Engineer: Which surface does this nanobody cover on its target, a cold shock domain-containing protein from Chitinophagaceae? Both chains are numbered sequentially, with no antibody numbering scheme.

Target: MRKGVVSYFNSGKGFGFIEDHENGRRLFVHQSSADLMLQEGLEVFFESERGPKGYTAVHVSGSKPQEIQ

Starting nanobody: QVQLQESGGGLVQAGDSLRLSCTTSGSLSSIYAVGWFRQAPGEEREFGASIFWNGVTLYADSVKGRFTISRDNAKNTVYLQMNSLKAEDTAVYYCAAILLANMFNADEYDYWGQGTQVTVSS

A model of the two together, with the target as the first chain:
Amino acid sequence: MRKGVVSYFNSGKGFGFIEDHENGRRLFVHQSSADLMLQEGLEVFFESERGPKGYTAVHVSGSKPQEIQ
Amino acid sequence: QVQLQESGGGLVQAGDSLRLSCTTSGSLSSIYAVGWFRQAPGEEREFGASIFWNGVTLYADSVKGRFTISRDNAKNTVYLQMNSLKAEDTAVYYCAAILLANMFNADEYDYWGQGTQVTVSS
């Protein structure tokens, strides 16, 4: 599980970028991979995947997975 | 293309503060992101902090709470305020940029300054 911030989000097209707080790397993100509405400045947790066009964020969430639902 | 020039490095004592500056050759309005990285002798370059076109900031855990990144658009300058410096902060500090025109094609920072030495003695 990685942490980062949404640096750019195009609400009309449903995509943006997440910046990884550990290494400063940029990842592409689509709204369909997130369990919350994405917006610029939002801190998120995610998994990193290497795709044909670069790094992609998947399983994007607004909070750490925690027990008790 | 953009040129980046760091300044403000030097020799300080542990616990001191120091402010680095990164001056860009063009307007910050043409820049998507400016980041600060550092490299100690014999080590890989390490991410420190970034500021984005919309004012969003990002910090590595090793510096969060002690370092603050900010910008002055009128001076085309990004600052790294470093407080509570430790010997472990000794490194060459580089600023780097991603141009707005390259934001969809860049996975990493494309343009780099020459670096400024920060030395923290105990």

Analyst: It covers mainly β-strands and their adjoining loops. The target presents an aromatic patch of Tyr8, Phe15 and Phe17, with Arg26 nearby, and a more polar stretch including Ser7, Glu19, His21 and Glu40. The nanobody's CDR3 meets the aromatic patch and Arg26, CDR1 reaches Ser7 and Tyr8, and CDR2 lies across Val5 and the polar stretch. All structures and outcomes here come from prediction, so real binding may differ.

Engineer: Taking mutations as changes to the nanobody, what does E108N in CDR3 do?

Analyst: The modelled interaction gets much weaker. Glu108 has no stable contact with the target, yet with Asn there the complex cannot be placed reliably. Losing a negative charge near the target's Arg25 and Arg26 might matter, but the contacts offer no explanation.

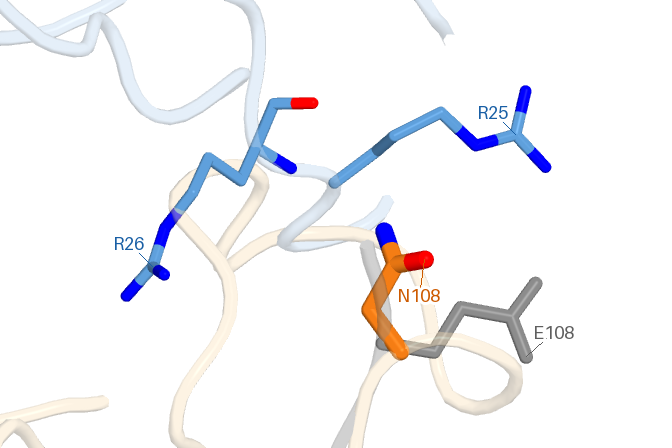
E108N overlaid on the earlier pose near Arg25 and Arg26, with the old side chain gray, the new one orange and target residues blue. Only one of the repeated predictions is pictured each time, with dashes for its possible hydrogen bonds; the text goes by what most predictions agree on, which may be fewer bonds.

Engineer: What about L28I in CDR1?

Analyst: The predicted interaction is essentially unchanged. Neither Leu nor its isomer Ile makes lasting contact with the target, so the starting design stays.

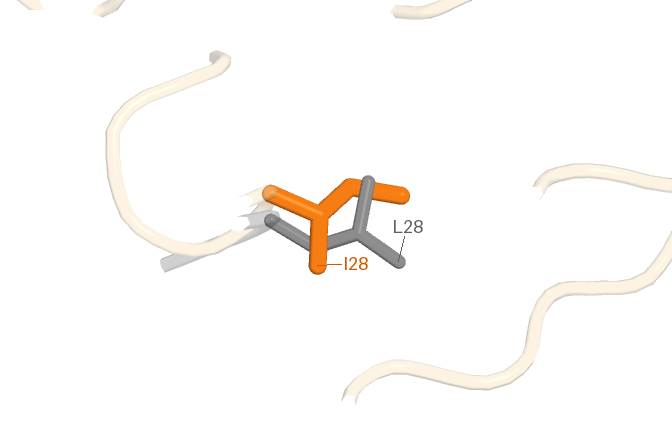
L28I, with no target residue close enough to draw.

Engineer: And I98V/E108N, both in CDR3?

Analyst: This variant is much weaker in the model. Ile98 only grazes the target's Arg26 to begin with, and the variant has no dependable pose. E108N does that by itself, so we learn little about Val98.

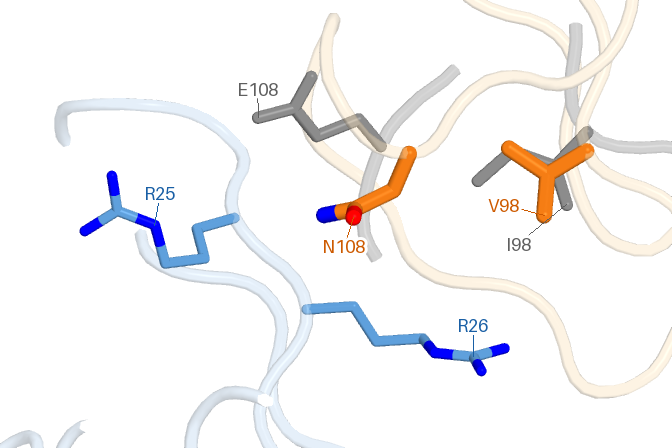
I98V/E108N beside the target's Arg25 and Arg26.

Engineer: How does Y32K/I98E fare, across CDR1 and CDR3?

Analyst: The modelled interaction weakens sharply, leaving the pose uncertain. The nanobody's Tyr32 hydrogen-bonds to the target's Ser7 and rests against Tyr8 and Arg26. Lys removes that ring and puts a positive charge near an arginine, while Glu98 adds a charge where Ile was. Either could be responsible.

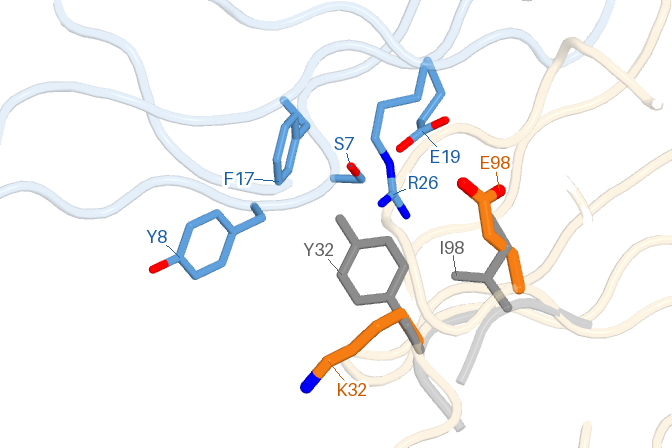
Y32K/I98E overlaid on the earlier pose, with the target's Ser7, Tyr8, Glu19 and Arg26.

Engineer: What happens with T57P/E108R, in CDR2 and CDR3?

Analyst: The predicted interaction is far weaker, with no reliable placement. Thr57 only brushes the target's Val5, but proline could distort the backbone between the nanobody's contacting Val56 and Leu58. Arg108 also reverses a charge near the target's arginines, and the effects cannot be separated.

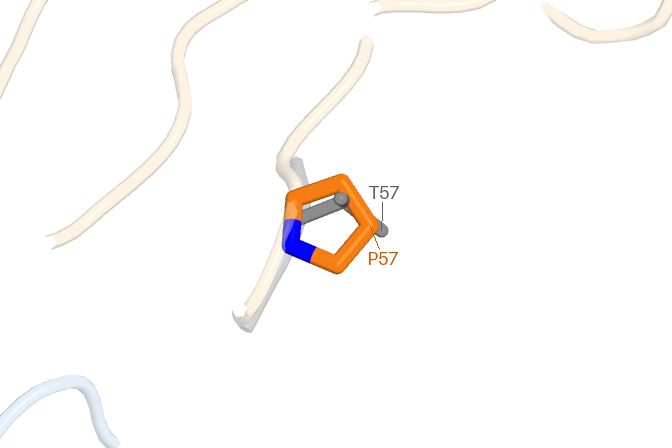
T57P, with no target residue close enough to draw.

Engineer: Within CDR2, what does F52R/Y59L give?

Analyst: A much weaker modelled interaction. Phe52 lies against the target's Ser7 and Glu19, and Tyr59 just reaches His21. Arg could in principle pair with Glu19, but no trustworthy pose emerges. A flexible, charged chain may replace the flat ring poorly, though Y59L could contribute.

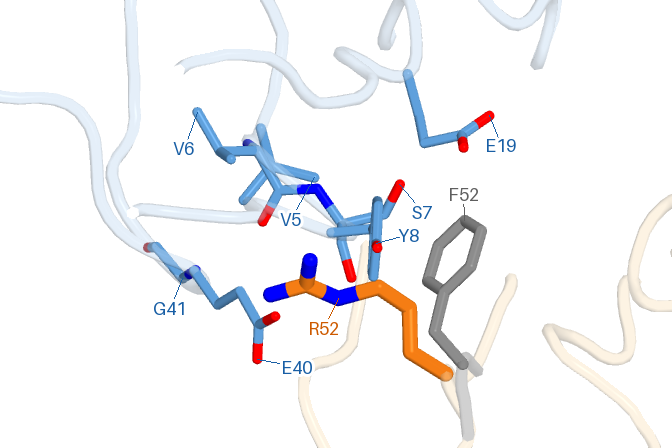
F52R overlaid on the earlier pose, with target residues including Ser7 and Glu19.

Engineer: What about A106S/E108N in CDR3?

Analyst: The modelled interaction gets stronger, making this the best design so far. Ser106 keeps the backbone hydrogen bond that Ala made to the target's Arg26, and Asn108 now lightly touches that arginine. Since E108N alone is much weaker, Ser106 makes the difference in this pairing, although it is not tested alone. Its hydroxyl might steady the loop, but the contacts barely change and do not show why.

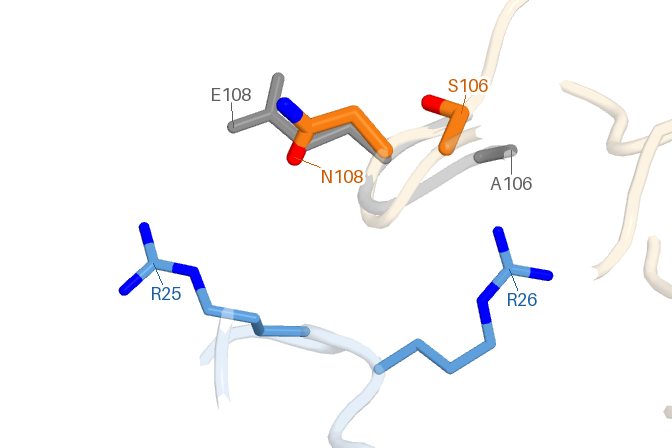
A106S/E108N beside the target's Arg25 and Arg26.

Engineer: With those carried forward, what does I98V do?

Analyst: It strengthens the predicted interaction and joins the best design so far. In this background Ile98 sits against the target's Arg26, whereas Val, one carbon smaller, touches it only lightly. Extra contact therefore does not explain the gain. Perhaps Val leaves the arginine more room to settle against CDR3.

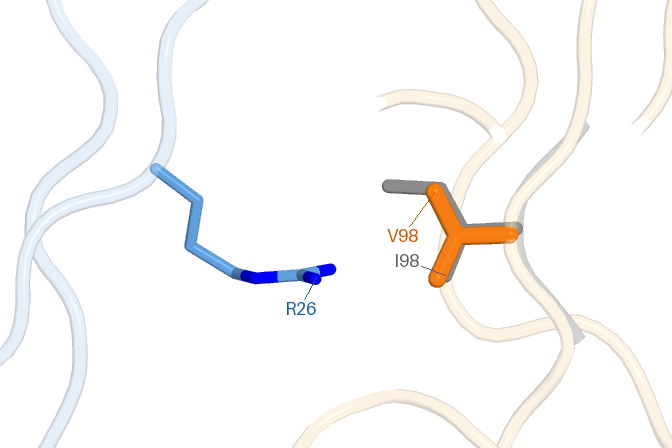
I98V beside the target's Arg26.

Engineer: How about M103W/N108W, also in CDR3?

Analyst: The modelled interaction becomes much weaker. Trp103 retains Met's contacts with the target's Tyr8 and Phe17 and its backbone bond to Arg26. Trp108 reaches the target's Asn23 and Arg25, and the nanobody's Asp107 gains a salt bridge to Arg25. However, the nanobody's Phe104 leaves Tyr8, and its Trp53 loses a hydrogen bond to the Ser7 backbone. The added bulk may displace contacts worth more than the new ones.

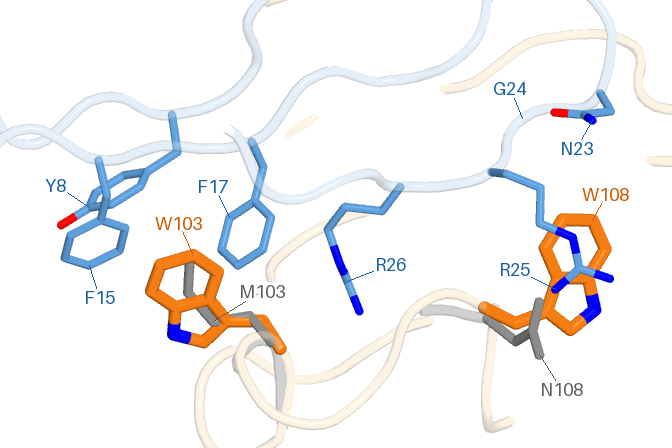
M103W/N108W with the target's Tyr8, Phe17, Asn23, Arg25 and Arg26.

Engineer: What is the effect of L58Q in CDR2?

Analyst: The predicted interaction weakens greatly, and the pose becomes unreliable. Leu58 nestles against the target's Val5, Glu19 and His21. Because this mutation stands alone, it suggests that the spot prefers a nonpolar side chain to an amide, despite its polar neighbours.

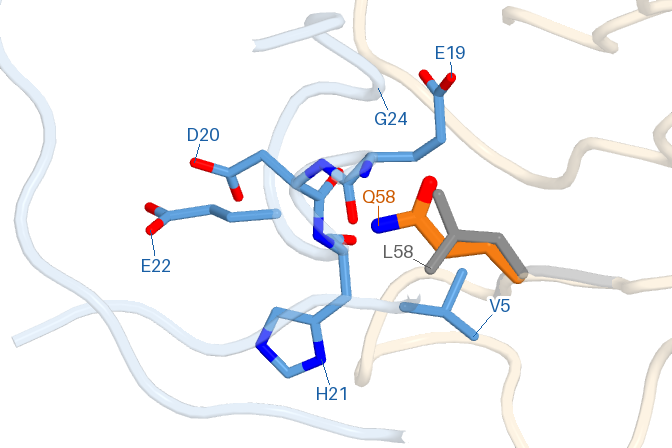
L58Q overlaid on the earlier pose, with target residues including Val5, Glu19 and His21.

Engineer: And F52I/N54Y in the same loop?

Analyst: Much weaker in the model, without a credible pose. Ile takes away the ring covering the target's Ser7 and Glu19. Tyr replaces the small amide of Asn54, which hydrogen-bonds to the target's Ser7 backbone and Glu40. Both mutations plausibly spoil a close fit.

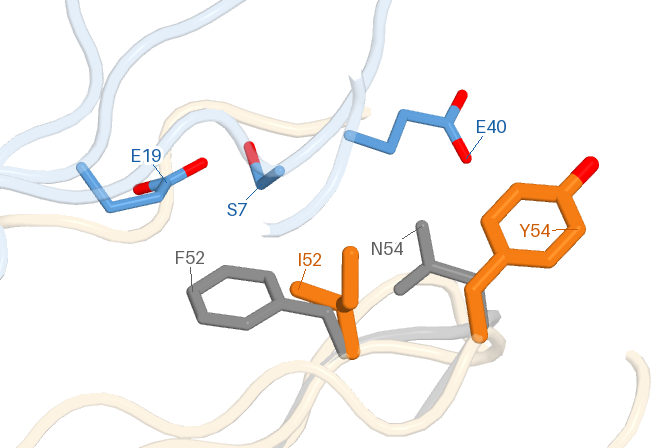
F52I/N54Y overlaid on the earlier pose, with the target's Ser7, Glu19 and Glu40.

Engineer: What does V98D do in CDR3?

Analyst: It makes the modelled interaction much weaker. Asp98 turns Val's light touch on the target's Arg26 into a salt bridge, and the nanobody's Asn102 and Asn105 gain backbone hydrogen bonds to that arginine. Meanwhile its Tyr32 comes off the target's Tyr8, and its Trp53 loses both the Ser7 backbone and Glu40. The charge pair seems to shift the interface at the expense of CDR1 and CDR2.

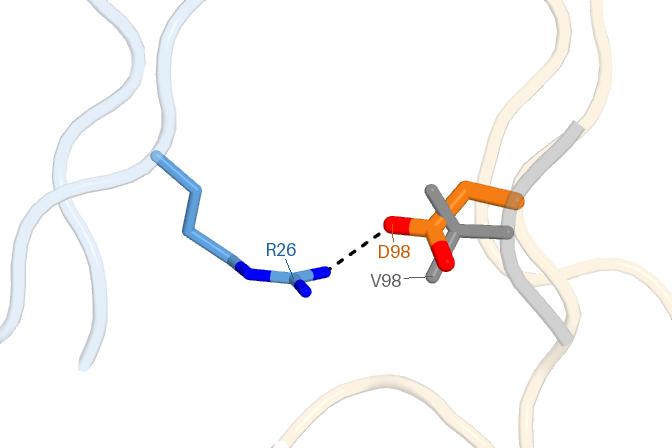
V98D beside the target's Arg26.

Engineer: Where does F52M/Y59L in CDR2 land?

Analyst: Its predicted interaction is far weaker than that of the best design so far. Met52 still meets the target's Ser7 and Glu19, and Leu59 still grazes His21. The losses are elsewhere: the nanobody's Tyr32 parts from the target's Tyr8, and its Trp53 from Ser7 and Glu40. Phe52 may help position its neighbours, though Y59L clouds that inference.

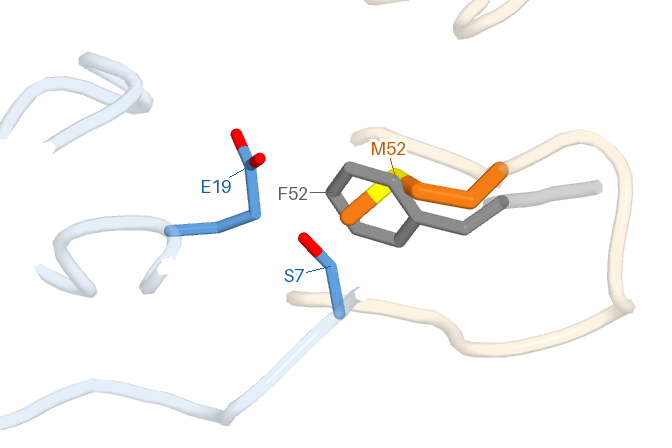
F52M with the target's Ser7 and Glu19.

Engineer: And F52L/Y59E at the same positions?

Analyst: The modelled interaction drops steeply, and no pose is convincing. Leu lacks the flat face that Phe52 lays on the target's Ser7 and Glu19, while Glu59 replaces a ring near His21 with a charge. Either or both may be at fault.

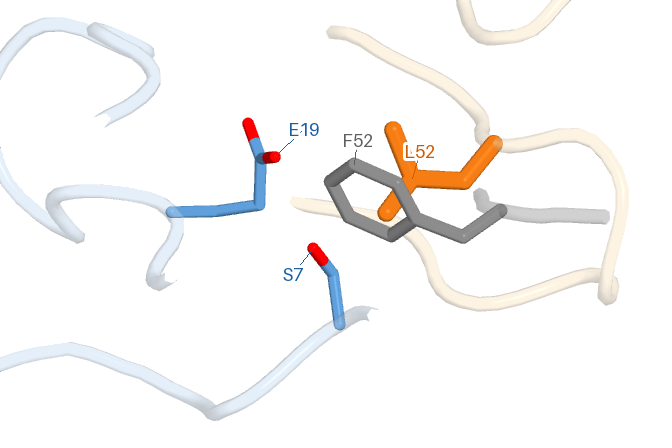
F52L with the target's Ser7 and Glu19.

Engineer: What comes of L58S/F104V, in CDR2 and CDR3?

Analyst: The predicted interaction gets weaker. Ser58 exchanges Leu's packing for hydrogen bonds to the target's Glu19 and His21. Val104 keeps only Phe17 of the aromatic patch, giving up Tyr8 and Phe15. Around them, the nanobody's Phe47 moves from the target's Glu22 to Glu19, its Ser50 bonds to Glu19 and its Val56 reaches Glu40, while its Tyr32 and Trp53 lose hydrogen bonds to Glu19 and Ser7, respectively. The new contacts apparently do not repay the lost ones.

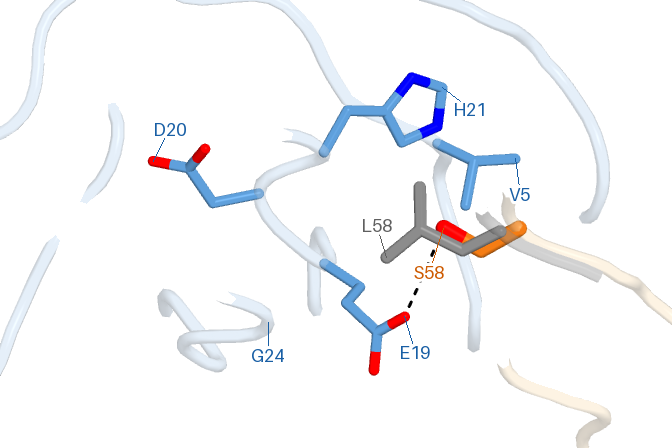
L58S with target residues including Val5, Glu19 and His21.

Engineer: How does L58Q/D107S compare, again in CDR2 and CDR3?

Analyst: It comes out much weaker in the model. Gln58 keeps Leu's partners and adds hydrogen bonds to the target's backbone at Glu19 and Asp20, but the nanobody's Val56 slips off the target's Gly41. In the best design so far, Asp107 forms a salt bridge with the target's Arg50 and lies against Tyr55. Ser gives these up, showing only a main-chain bond with Arg26. L58Q is already damaging alone, so the cost of D107S is unclear.

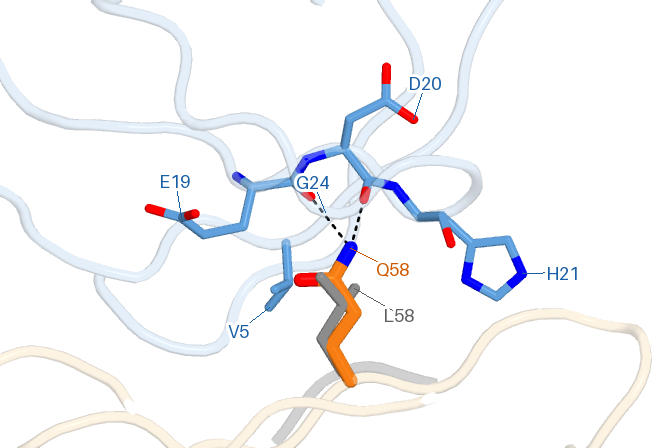
L58Q with target residues including Val5, Glu19, Asp20 and His21.

Engineer: What about F52I/V56P in CDR2?

Analyst: The modelled interaction is greatly weakened, with no settled pose. Besides removing the ring from the target's Ser7 and Glu19, this replaces Val56, which fits against the target's Val5 and Gly41. Proline may also bend the loop unfavorably, so neither mutation can be singled out.

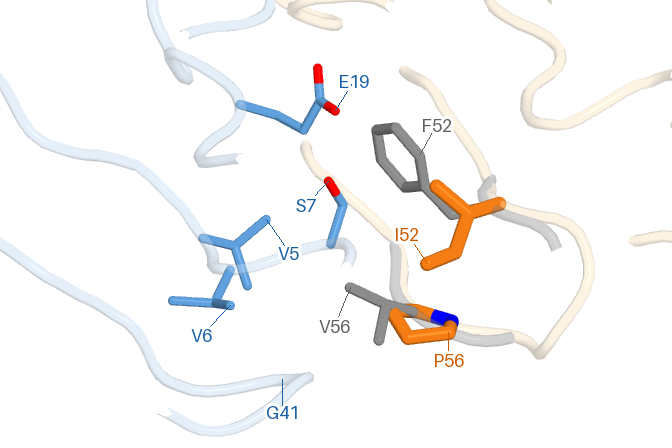
F52I/V56P overlaid on the earlier pose, with the target's Val5, Ser7, Glu19 and Gly41.

Engineer: What does W53N/M103L do, across CDR2 and CDR3?

Analyst: It leaves the predicted interaction much weaker. Trp53 bonds to the target's Ser7 backbone and leans on Glu40, whereas the shorter Asn holds no steady contact. Leu103 keeps Phe17 and the backbone bond to Arg26, and packs against that arginine, but loses Tyr8. The nanobody's Asp107 gains a bond to the target's Tyr55 backbone, and its Val56 loses Gly41. Shorter reach at either mutated position could explain the result.

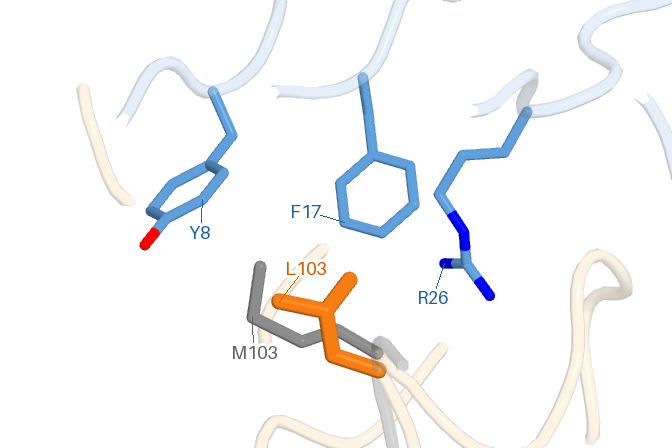
M103L with the target's Tyr8, Phe17 and Arg26.

Engineer: And Y32F/W53Y, in CDR1 and CDR2?

Analyst: The modelled interaction gets stronger, and both mutations are kept. Tyr32 has been hydrogen-bonding to the target's Ser7 and Glu19 while touching Tyr8. Phe drops those bonds and packs against Ser7, Tyr8 and Arg26. Tyr53 gives up Trp's bond to the Ser7 backbone, but meets Tyr8 and hydrogen-bonds to Glu40. Aromatic packing around Tyr8, with a hydroxyl suited to Glu40, may be the benefit, though the credit belongs to the pair.

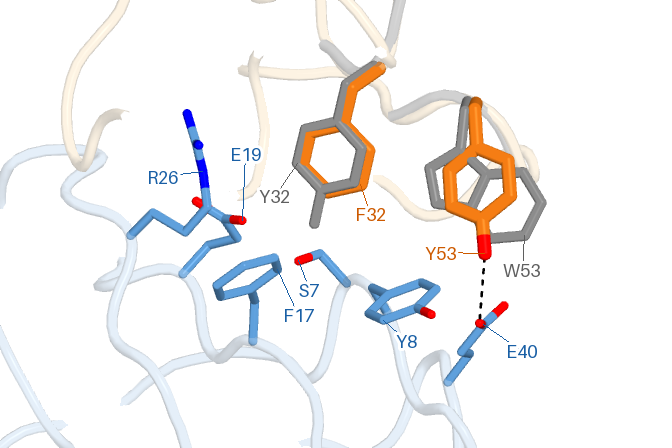
Y32F/W53Y with the target's Ser7, Tyr8, Glu19, Arg26 and Glu40.

Engineer: Which design is best overall?

Analyst: The one carrying Y32F/W53Y/I98V/A106S/E108N. Its predicted interaction is much stronger than the starting design's, and its interface is modelled with confidence.

Final nanobody: QVQLQESGGGLVQAGDSLRLSCTTSGSLSSIFAVGWFRQAPGEEREFGASIFYNGVTLYADSVKGRFTISRDNAKNTVYLQMNSLKAEDTAVYYCAAVLLANMFNSDNYDYWGQGTQVTVSS

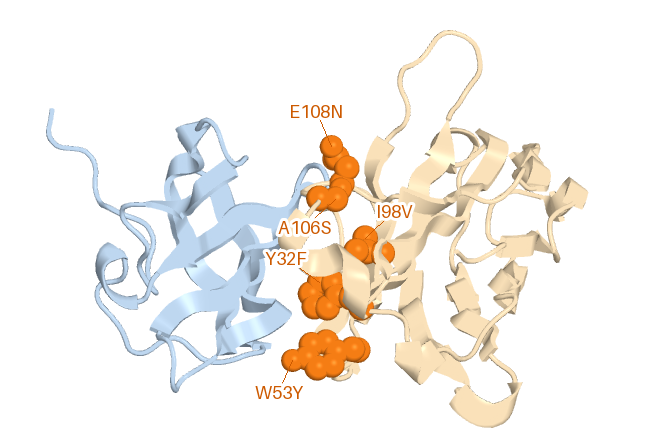
The final complex, with the target pale blue, the nanobody pale orange and side chains that differ from the start as orange spheres.

Engineer: So what does this target want from a binder?

Analyst: The predictions favor aromatic and nonpolar cover for the target's Tyr8, Phe15 and Phe17, supplied by the nanobody's Phe32, Tyr53, Met103 and Phe104. The target's Arg26 is held by backbone hydrogen bonds from binder positions 103, 106 and 107, with a small nonpolar Val98 alongside. Asn108 is favored only in company with Ser106, and Asp107 pairs with the target's Arg50.

On the CDR2 side, the favored arrangement has the nanobody's Phe52 over the target's Ser7 and Glu19, Tyr53 and Asn54 hydrogen-bonding to Glu40, and nonpolar Val56 and Leu58 against Val5. Framework Phe47 covers the target's loop around His21. Every variant replacing Phe52 is weaker in the model, though each carries another mutation too.

The clearest things to avoid are an acidic residue at 98 and a polar one at 58. With less certainty, the predictions also disfavor prolines at 56 or 57, paired tryptophans at 103 and 108, and losing the rings at 32, 53 or 104. Here a new salt bridge or hydrogen bond often fails to help when the surrounding packing is lost.